User: The target is a PRC-barrel domain-containing protein from Pseudomonadota.

Target sequence: MAGNQDANPSTKALIKADAAKLVKREVPIVGDNGKPTGKMRKVEVGADEVLDFAVRDDGAVVVVTVDGKKLFGSVKA

Starting nanobody, numbered sequentially along the chain: DVQLVESGGGLVQPGGSLRLSCAYSGSTSSIRIMDWYRQAPGKERELVAGISFGRYSGADSTNYADSVKGRFTISRDSAKNTVYLQMNSLKPEDTAVYYCNALSDSGGIYYEYWGQGTQVTVSS

Folding the sequences together gives this model.
């Protein structure tokens, strides 16, 4: 019986909070009068906004937000 | 709604320092980002520094225009509902009206709010 059952403890599992830090969302900015300003701002993504995520072999990260948007980032710069 | 009041501007010699303050009030729990902009005579308003309020990570993150990196520091004191811009090694080209800006997240829509501005003049 060849029993090599060890987990790979060096493998770091990402969670939604980790994935959220790897992406930014570009959002339109609205003035306090309710009208669009025409400006966009890159904002941080909260862990609660992450529906799911994946890390590809090349280090690319895809985050799907709870409102159905795909956001892209990378584990390496 | 969010209200912003800047203070701390003034006249200073080249090489000097000033600290600007932006006190915020109103719907403060919705604020996600506060920025400092500046506008020099005859120029468009430009972003100087920004601070993104930390949520799940606990730490704020900051960003700066290249022209001020290493000289200006943005920070906040959440107990005082105040964001600061520490401006060191001031140069004549830093002369401008400085504006506080807040971005508030209401239902996933980001609204911006402006202060009235404070004048910074760097001159001999």
């Amino acid at each position: 019986m060849a029993g090599n059952q060890d987990a790979n403890p060096s493998t770091k599992a990402l969670i939604k909070a980790d994935a959220a830090k790897l992406v930014k969302r570009e959002v339109p900015i609205v003035g306090d009068n309710g009208k669009p300003t025409g400006k966009m701002r890159k904002v941080e993504v909260g862990a609660d906004e992450v529906l799911d995520f994946a890390v590809r072999d090349d280090g690319a990260v895809v985050v799907v937000t709870v409102d159905g948007k795909k956001l892209f980032g990378s584990v390496k710069a | 709604d969010v209200q912003l009041v800047e203070s701390g501007g003034g006249l200073v010699q080249p090489g000097g320092s000033l600290r600007l303050s932006c006190a915020y009030s109103g719907s403060t729990s919705s604020i996600r980002i506060m920025d400092w902009y500046r506008q020099a005579p005859g120029k468009e308003r430009e972003l100087v520094a920004g601070i993104s309020f930390g949520r799940y990570s606990g730490a704020d993150s900051t960003n700066y225009a290249d022209s001020v990196k290493g000289r200006f520091t943005i920070s906040r004191d959440s107990a005082k509902n105040t964001v600061y811009l520490q401006m060191n090694s001031l140069k004549p080209e830093d002369t401008a009206v400085y504006y506080c800006n807040a971005l508030s997240d209401s239902g996933g829509i980001y609204y911006e709010y402006w202060g009235q501005g404070t004048q910074v003049t760097v001159s001999s």

Reply: All structures and outcomes here come from computed predictions of the interface, not from measurements.

User: In the binder's CDR2, S57 has no stable contact with the target. What's the binding outcome of S57->G?

Reply: No meaningful shift is predicted, so the starting design stays. Glycine finds no lasting partner either, and the binder's R55 loses its salt bridge to target D48. That bridge seems dispensable here.

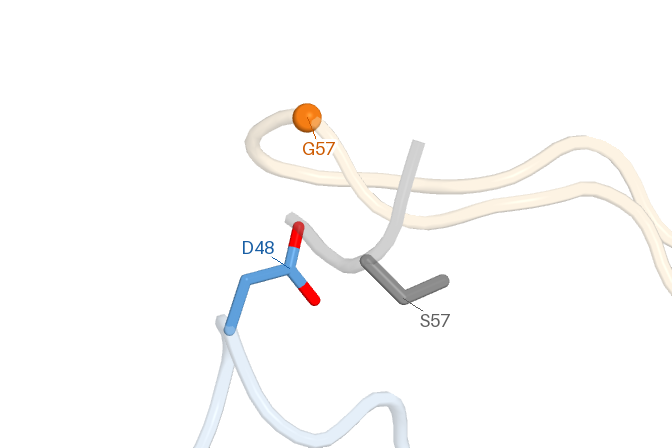
S57->G with target D48, the old binder laid onto the new pose; old side chains are gray, new ones orange and target residues blue. In every panel, a dashed line is a polar contact in that particular model; only those that persist from model to model count as bonds in the text.

User: Binder Y56 lies against target G46 and A47 and hydrogen-bonds to D48. S57 is free, while I109 and Y111 in CDR3 rest on target V30. Would Y56->K/S57->E/I109->L/Y111->L hurt how this binder sticks?

Reply: Yes, it's predicted to hurt badly. No reliable binding arrangement emerges. Reshaping both side chains on V30 may be costly, but the CDR2 substitutions could also be responsible.

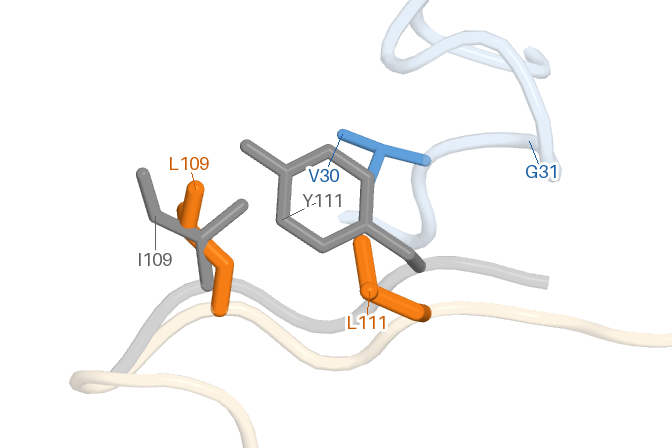
I109->L and Y111->L with target V30 and G31.

User: Take Y111 alone, which sits against target V30. Is Y111->V expected to be enhancing, neutral or detrimental for affinity?

Reply: Detrimental, in the prediction, and the binder's placement becomes uncertain. Valine is hydrophobic but short, and probably cannot cover V30 as the broad ring does.

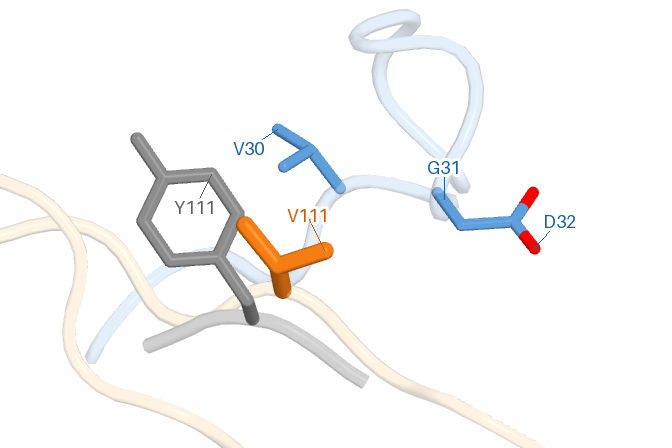
Y111->V with target V30, G31 and D32.

User: Binder Y56 meets target G46, A47 and D48, where a loop runs into a helix. What's the outcome of Y56->E?

Reply: A predicted improvement, making this the best design so far. E56 only grazes target A17, K21, G46 and A47, and the bridge from binder R55 to D48 disappears. These contacts don't explain the gain, though the bulky ring may have been an awkward fit.

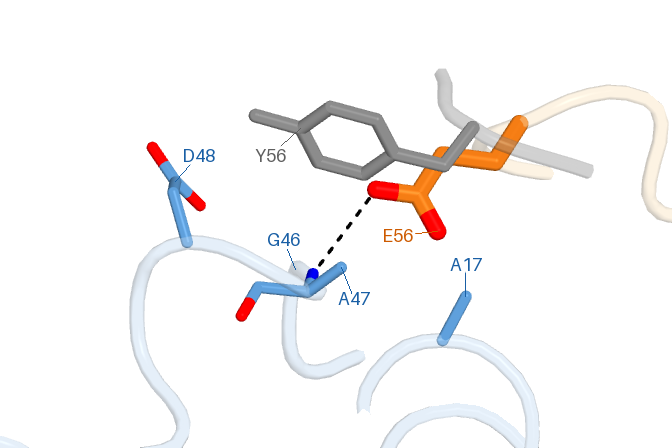
Y56->E with target A17, G46, A47 and D48.

User: In CDR3, E112 touches target I29 and T37, pairs its backbone with V30 and forms a salt bridge with K39. Would E112->A hurt binding?

Reply: Yes, a large loss is predicted, with no trustworthy pose. Alanine can still make backbone hydrogen bonds, so the likely cause is the missing side chain, which supplies both packing and a charge opposite K39.

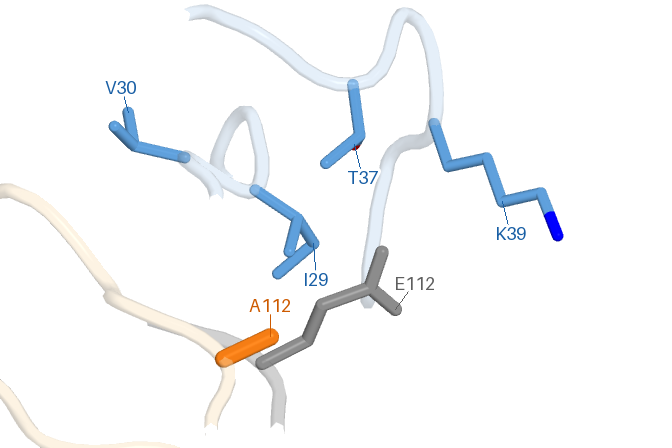
E112->A with target I29, V30, T37 and K39.

User: L103, also in CDR3, leans on the target's strand residues I29 and R41. How would you classify L103->I?

Reply: Enhancing, by prediction, and it joins Y56->E in the best design so far. I103 keeps the same partners, while binder E56 settles against A47 and near the like-charged D48. Isoleucine branches closer to the backbone, which may steady CDR3 or fit this surface more snugly.

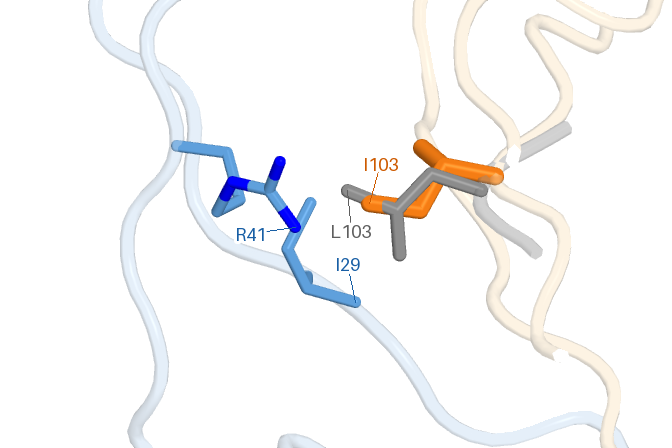
L103->I with target I29 and R41.

User: In this design, CDR2's R55 rests on and hydrogen-bonds to target E44, with salt bridges to D48 and E49. What does R55->W do to binding?

Reply: A reduction is predicted. Tryptophan lies along E44, V45 and G46 but makes no salt bridges, and binder E56 loses its hold on A47. This acidic patch probably suits a flexible, positive side chain better than a neutral ring.

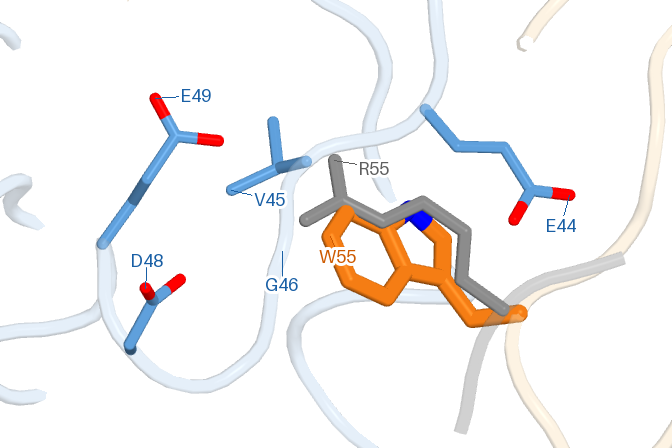
R55->W with target E44, V45, G46, D48 and E49.

User: CDR1's I33 touches target R41, and S57 is free. In CDR3, Y110 covers V27 and V43 and pairs its backbone with V30, while Y113 touches D32. Would I33->V/S57->G/Y110->F/Y113->L hurt?

Reply: No, it's predicted to help, and all four carry into the best design so far. V33 and F110 keep their predecessors' contacts, G57 brushes target K21, and L113 lets go of D32. Binder S52 gains a hydrogen bond to E44, while R55 loses its bond to that residue's backbone and reaches G46. Phenylalanine plausibly suits the nonpolar valines, but no single substitution can take the credit.

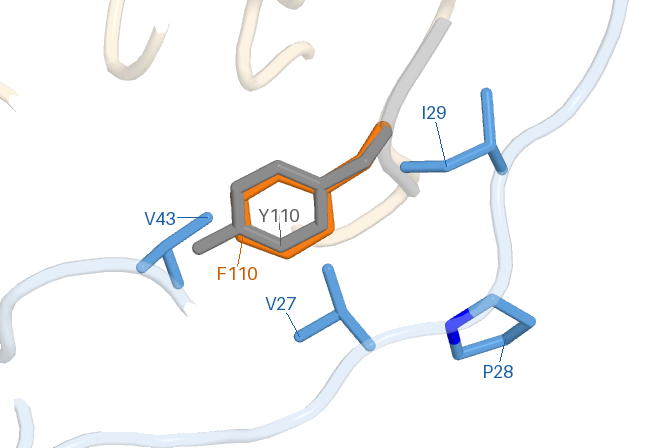
Y110->F with target V27, P28, I29 and V43.

User: Binder V33 now sits against target R41. Is V33->P enhancing, neutral or detrimental?

Reply: Strongly detrimental, as modelled. P33 contacts V43 instead, and although binder E112 gains a salt bridge with R41, CDR2 loses contacts along V45, G46 and A47. Proline restricts the backbone and lacks an amide hydrogen, so it may distort the support for neighboring loops.

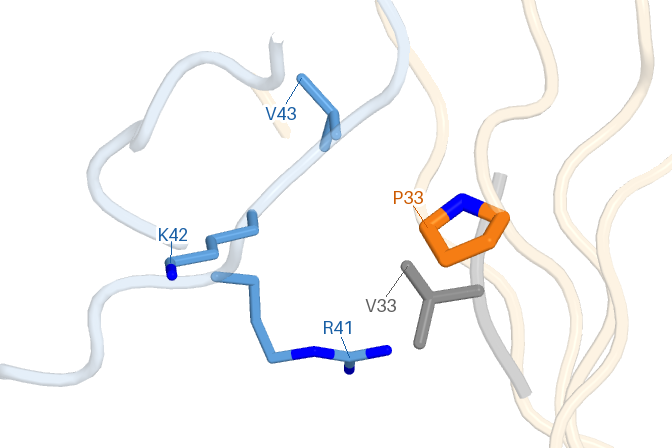
V33->P with target R41, K42 and V43.

User: F53 and G54 in CDR2 only skim target E44. F110 covers V27 and V43, and both it and Y111 meet V30. What's the outcome of F53->K/G54->E/F110->W/Y111->I?

Reply: A large predicted reduction, leaving no dependable model of the complex. Losing the Y111 ring is a suspect, given the valine result. An oversized tryptophan or a new acid near E44 could contribute too.

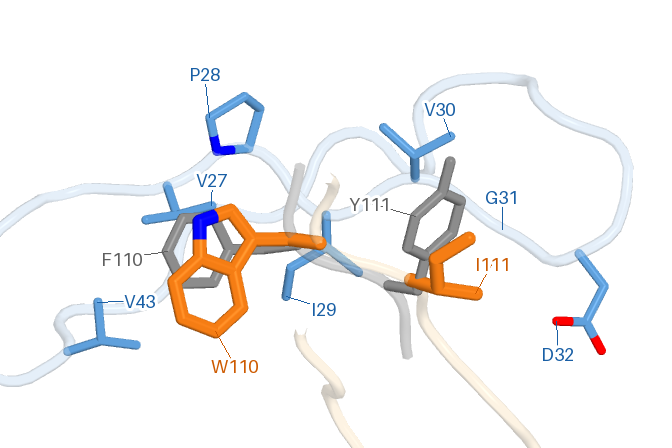
F110->W and Y111->I with target V27 through D32 and V43.

User: CDR1's D35 forms a salt bridge with target R41, which binder I51 lightly touches. G57 brushes K21, and Y111 rests on V30. Would D35->S/I51->V/G57->V/Y111->P hurt?

Reply: Yes, severely, according to the prediction, which cannot place the binder with confidence. The set removes a charge partner for R41 and puts proline beside the CDR3 backbone that pairs with V30. Either could matter, and this step cannot separate them.

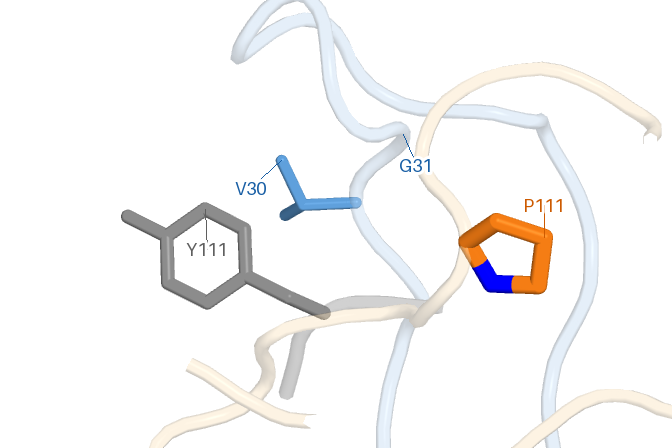
Y111->P with target V30 and G31, the variant laid onto the earlier design's pose.

User: A59 in CDR2 makes no lasting target contact. How would you classify A59->W?

Reply: Neutral in the prediction, so it isn't kept. Tryptophan doesn't engage the target either, and presumably its bulk stays outside the interface.

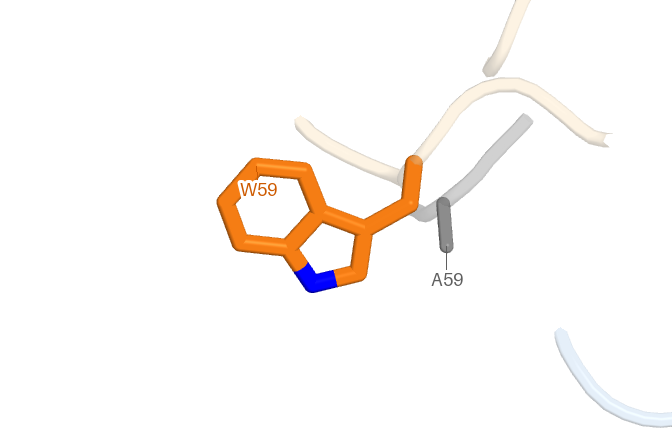
A59->W, with no target residue close enough to be drawn.

User: Binder E56 hydrogen-bonds through its backbone to target K21, touches G46, bonds to the backbone of A47 and sits near D48. What's the outcome of E56->D?

Reply: No meaningful shift is expected, and E56 stays. Aspartate keeps the bonds to K21 and A47, rests against A47 and is no longer close to D48. The shorter reach appears sufficient.

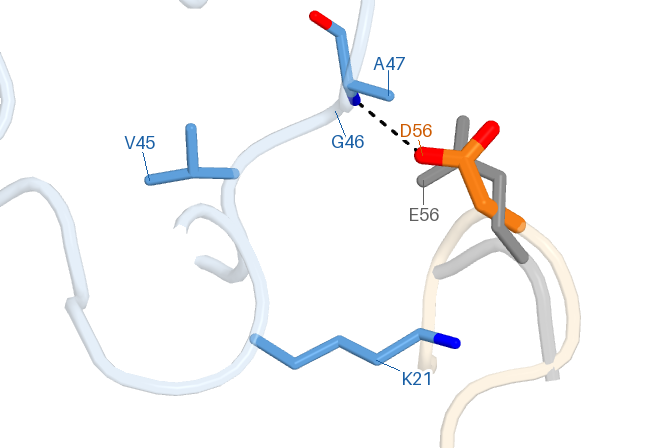
E56->D with target K21, V45, G46 and A47.

User: Starting again from E56, with its hydrogen bonds to target K21 and A47, would E56->L hurt?

Reply: No, likely no real effect on predicted binding, and E56 again stays. Leucine gives up those bonds and lies against G46, A47 and D48. Negative charge therefore seems unnecessary, and the earlier gain may owe more to removing tyrosine than to adding glutamate.

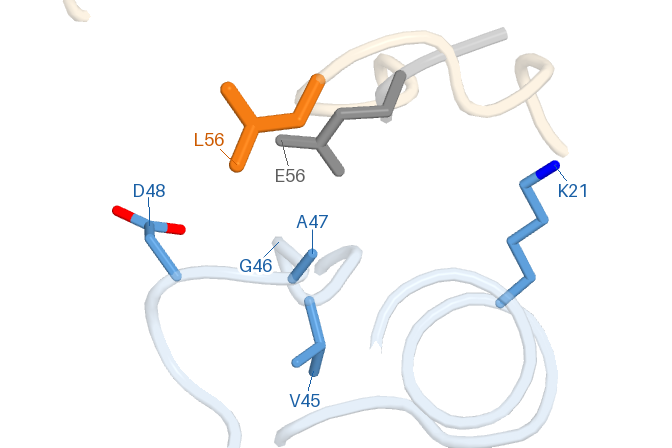
E56->L with target K21 and V45 through D48.

User: Binder V33 touches target R41, D35 forms a salt bridge with it, F53 skims E44, and E56 bonds to K21 and A47. Is V33->Y/D35->Y/F53->W/E56->L enhancing, neutral or detrimental?

Reply: Predicted to be highly detrimental, and the binder shifts position. Y33 moves onto V43 and E44, both new tyrosines hydrogen-bond to E44, W53 has no stable partner, and L56 just grazes D48. Binder Y37 and N101 now bond to R41, while S52 and R55 lose contacts with E44. Since E56->L was tolerated alone, crowding near R41 and the lost salt bridge are likelier causes.

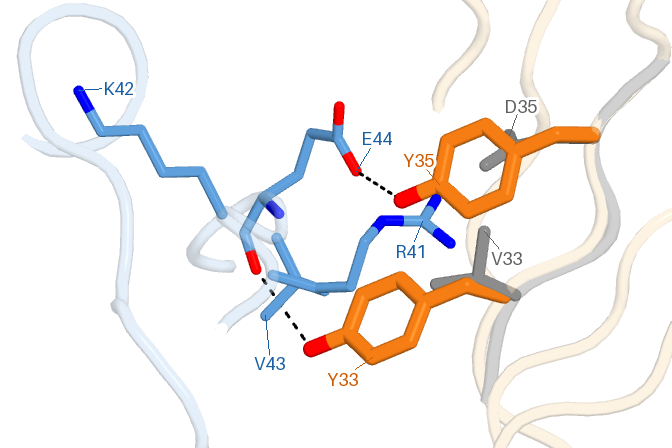
V33->Y and D35->Y with target R41 through E44, the old binder laid onto the new pose.

User: What's the outcome of D35->S alone, at the binder's salt bridge to target R41?

Reply: A large predicted reduction, with no convincing pose. Serine is polar but short and uncharged, so it probably leaves R41 poorly compensated. This substitution could by itself account for the drop in the earlier set that included it.

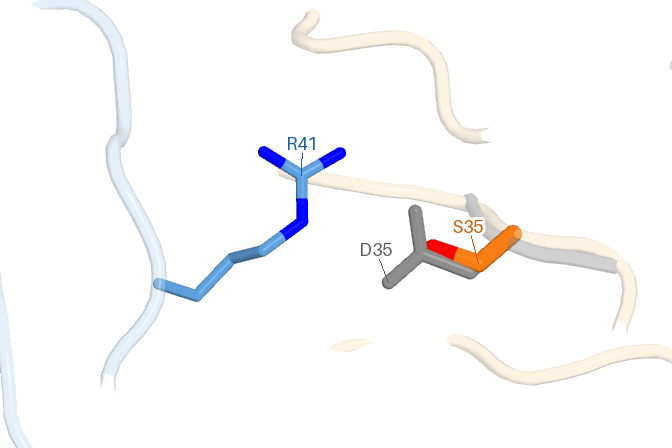
D35->S with target R41, the variant laid onto the earlier design's pose.

User: Binder I51 lightly touches target R41, I103 rests on I29 and R41, I109 meets V30, and F110 covers V27 and V43. Would I51->L/I103->D/I109->L/F110->I hurt?

Reply: Yes, it's predicted to hurt greatly, and the binding arrangement is unresolved. Aspartate might seem a match for R41, but it would also put charge against hydrophobic I29. That and the lost F110 ring are plausible causes, though neither is isolated.

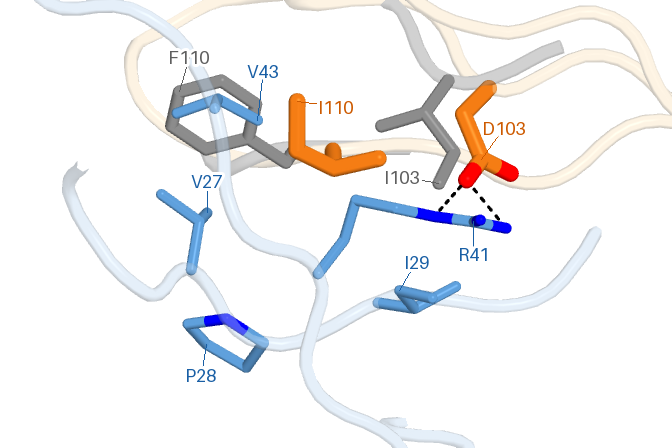
I103->D and F110->I with target V27, P28, I29, R41 and V43.

User: Binder G54 skims target E44, and R55 lies along E44 to G46 with a salt bridge to E49. E56 bonds to K21 and A47, and F110 covers V27 and V43. How would you classify G54->F/R55->M/E56->L/F110->Y?

Reply: Very detrimental, as computed. F54 reaches K21, but M55 and L56 lose steady contact, and the hydrogen bonds from binder S52 to E44 and N63 to R41 vanish. Y110 retains the contacts of F110. The damage probably lies in CDR2, which loses both a flexible glycine and arginine's charge.

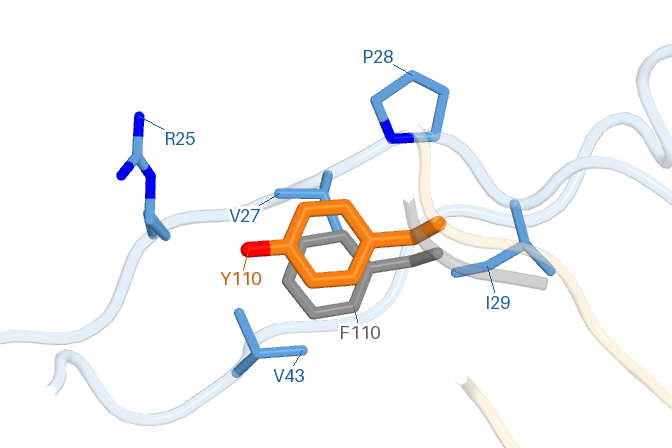
F110->Y with target R25, V27, P28, I29 and V43.

User: Which design comes out best overall?

Reply: The one carrying I33->V/Y56->E/S57->G/L103->I/Y110->F/Y113->L. It is predicted to bind far better than the start, though confidence in its interface is only moderate.

Its sequence is: DVQLVESGGGLVQPGGSLRLSCAYSGSTSSIRVMDWYRQAPGKERELVAGISFGREGGADSTNYADSVKGRFTISRDSAKNTVYLQMNSLKPEDTAVYYCNAISDSGGIFYELWGQGTQVTVSS

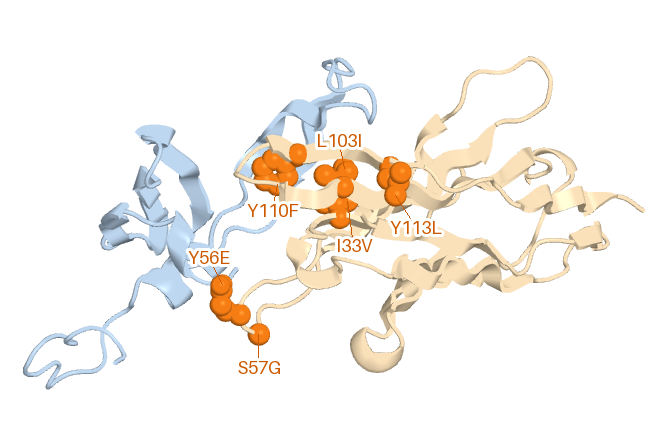
The whole final complex, with the target pale blue, the binder pale orange and side chains that differ from the start as orange spheres.

User: What does this target want from a binder?

Reply: The predictions favor a CDR3 that pairs with the target's strand at V30 through the backbones of F110 and E112, surrounded by hydrophobic side chains. I103 sits against I29 and R41, I109 and the Y111 ring against V30, and an aromatic at binder position 110 over V27 and V43.

They also favor matched charges: binder D35 for target R41, E112 for K39, and R55 for the acidic patch from E44 to E49. Position 33 suits a modest aliphatic side chain. Position 56 accepts glutamate, aspartate or leucine, with tyrosine less favored, and position 59 tolerates bulk without benefit.

The predictions argue against trimming D35, E112 or Y111, replacing R55 with tryptophan, or putting proline at 33. Large rings at 33 and 35 and charge at 103 also look risky, although that evidence comes only from combined substitutions.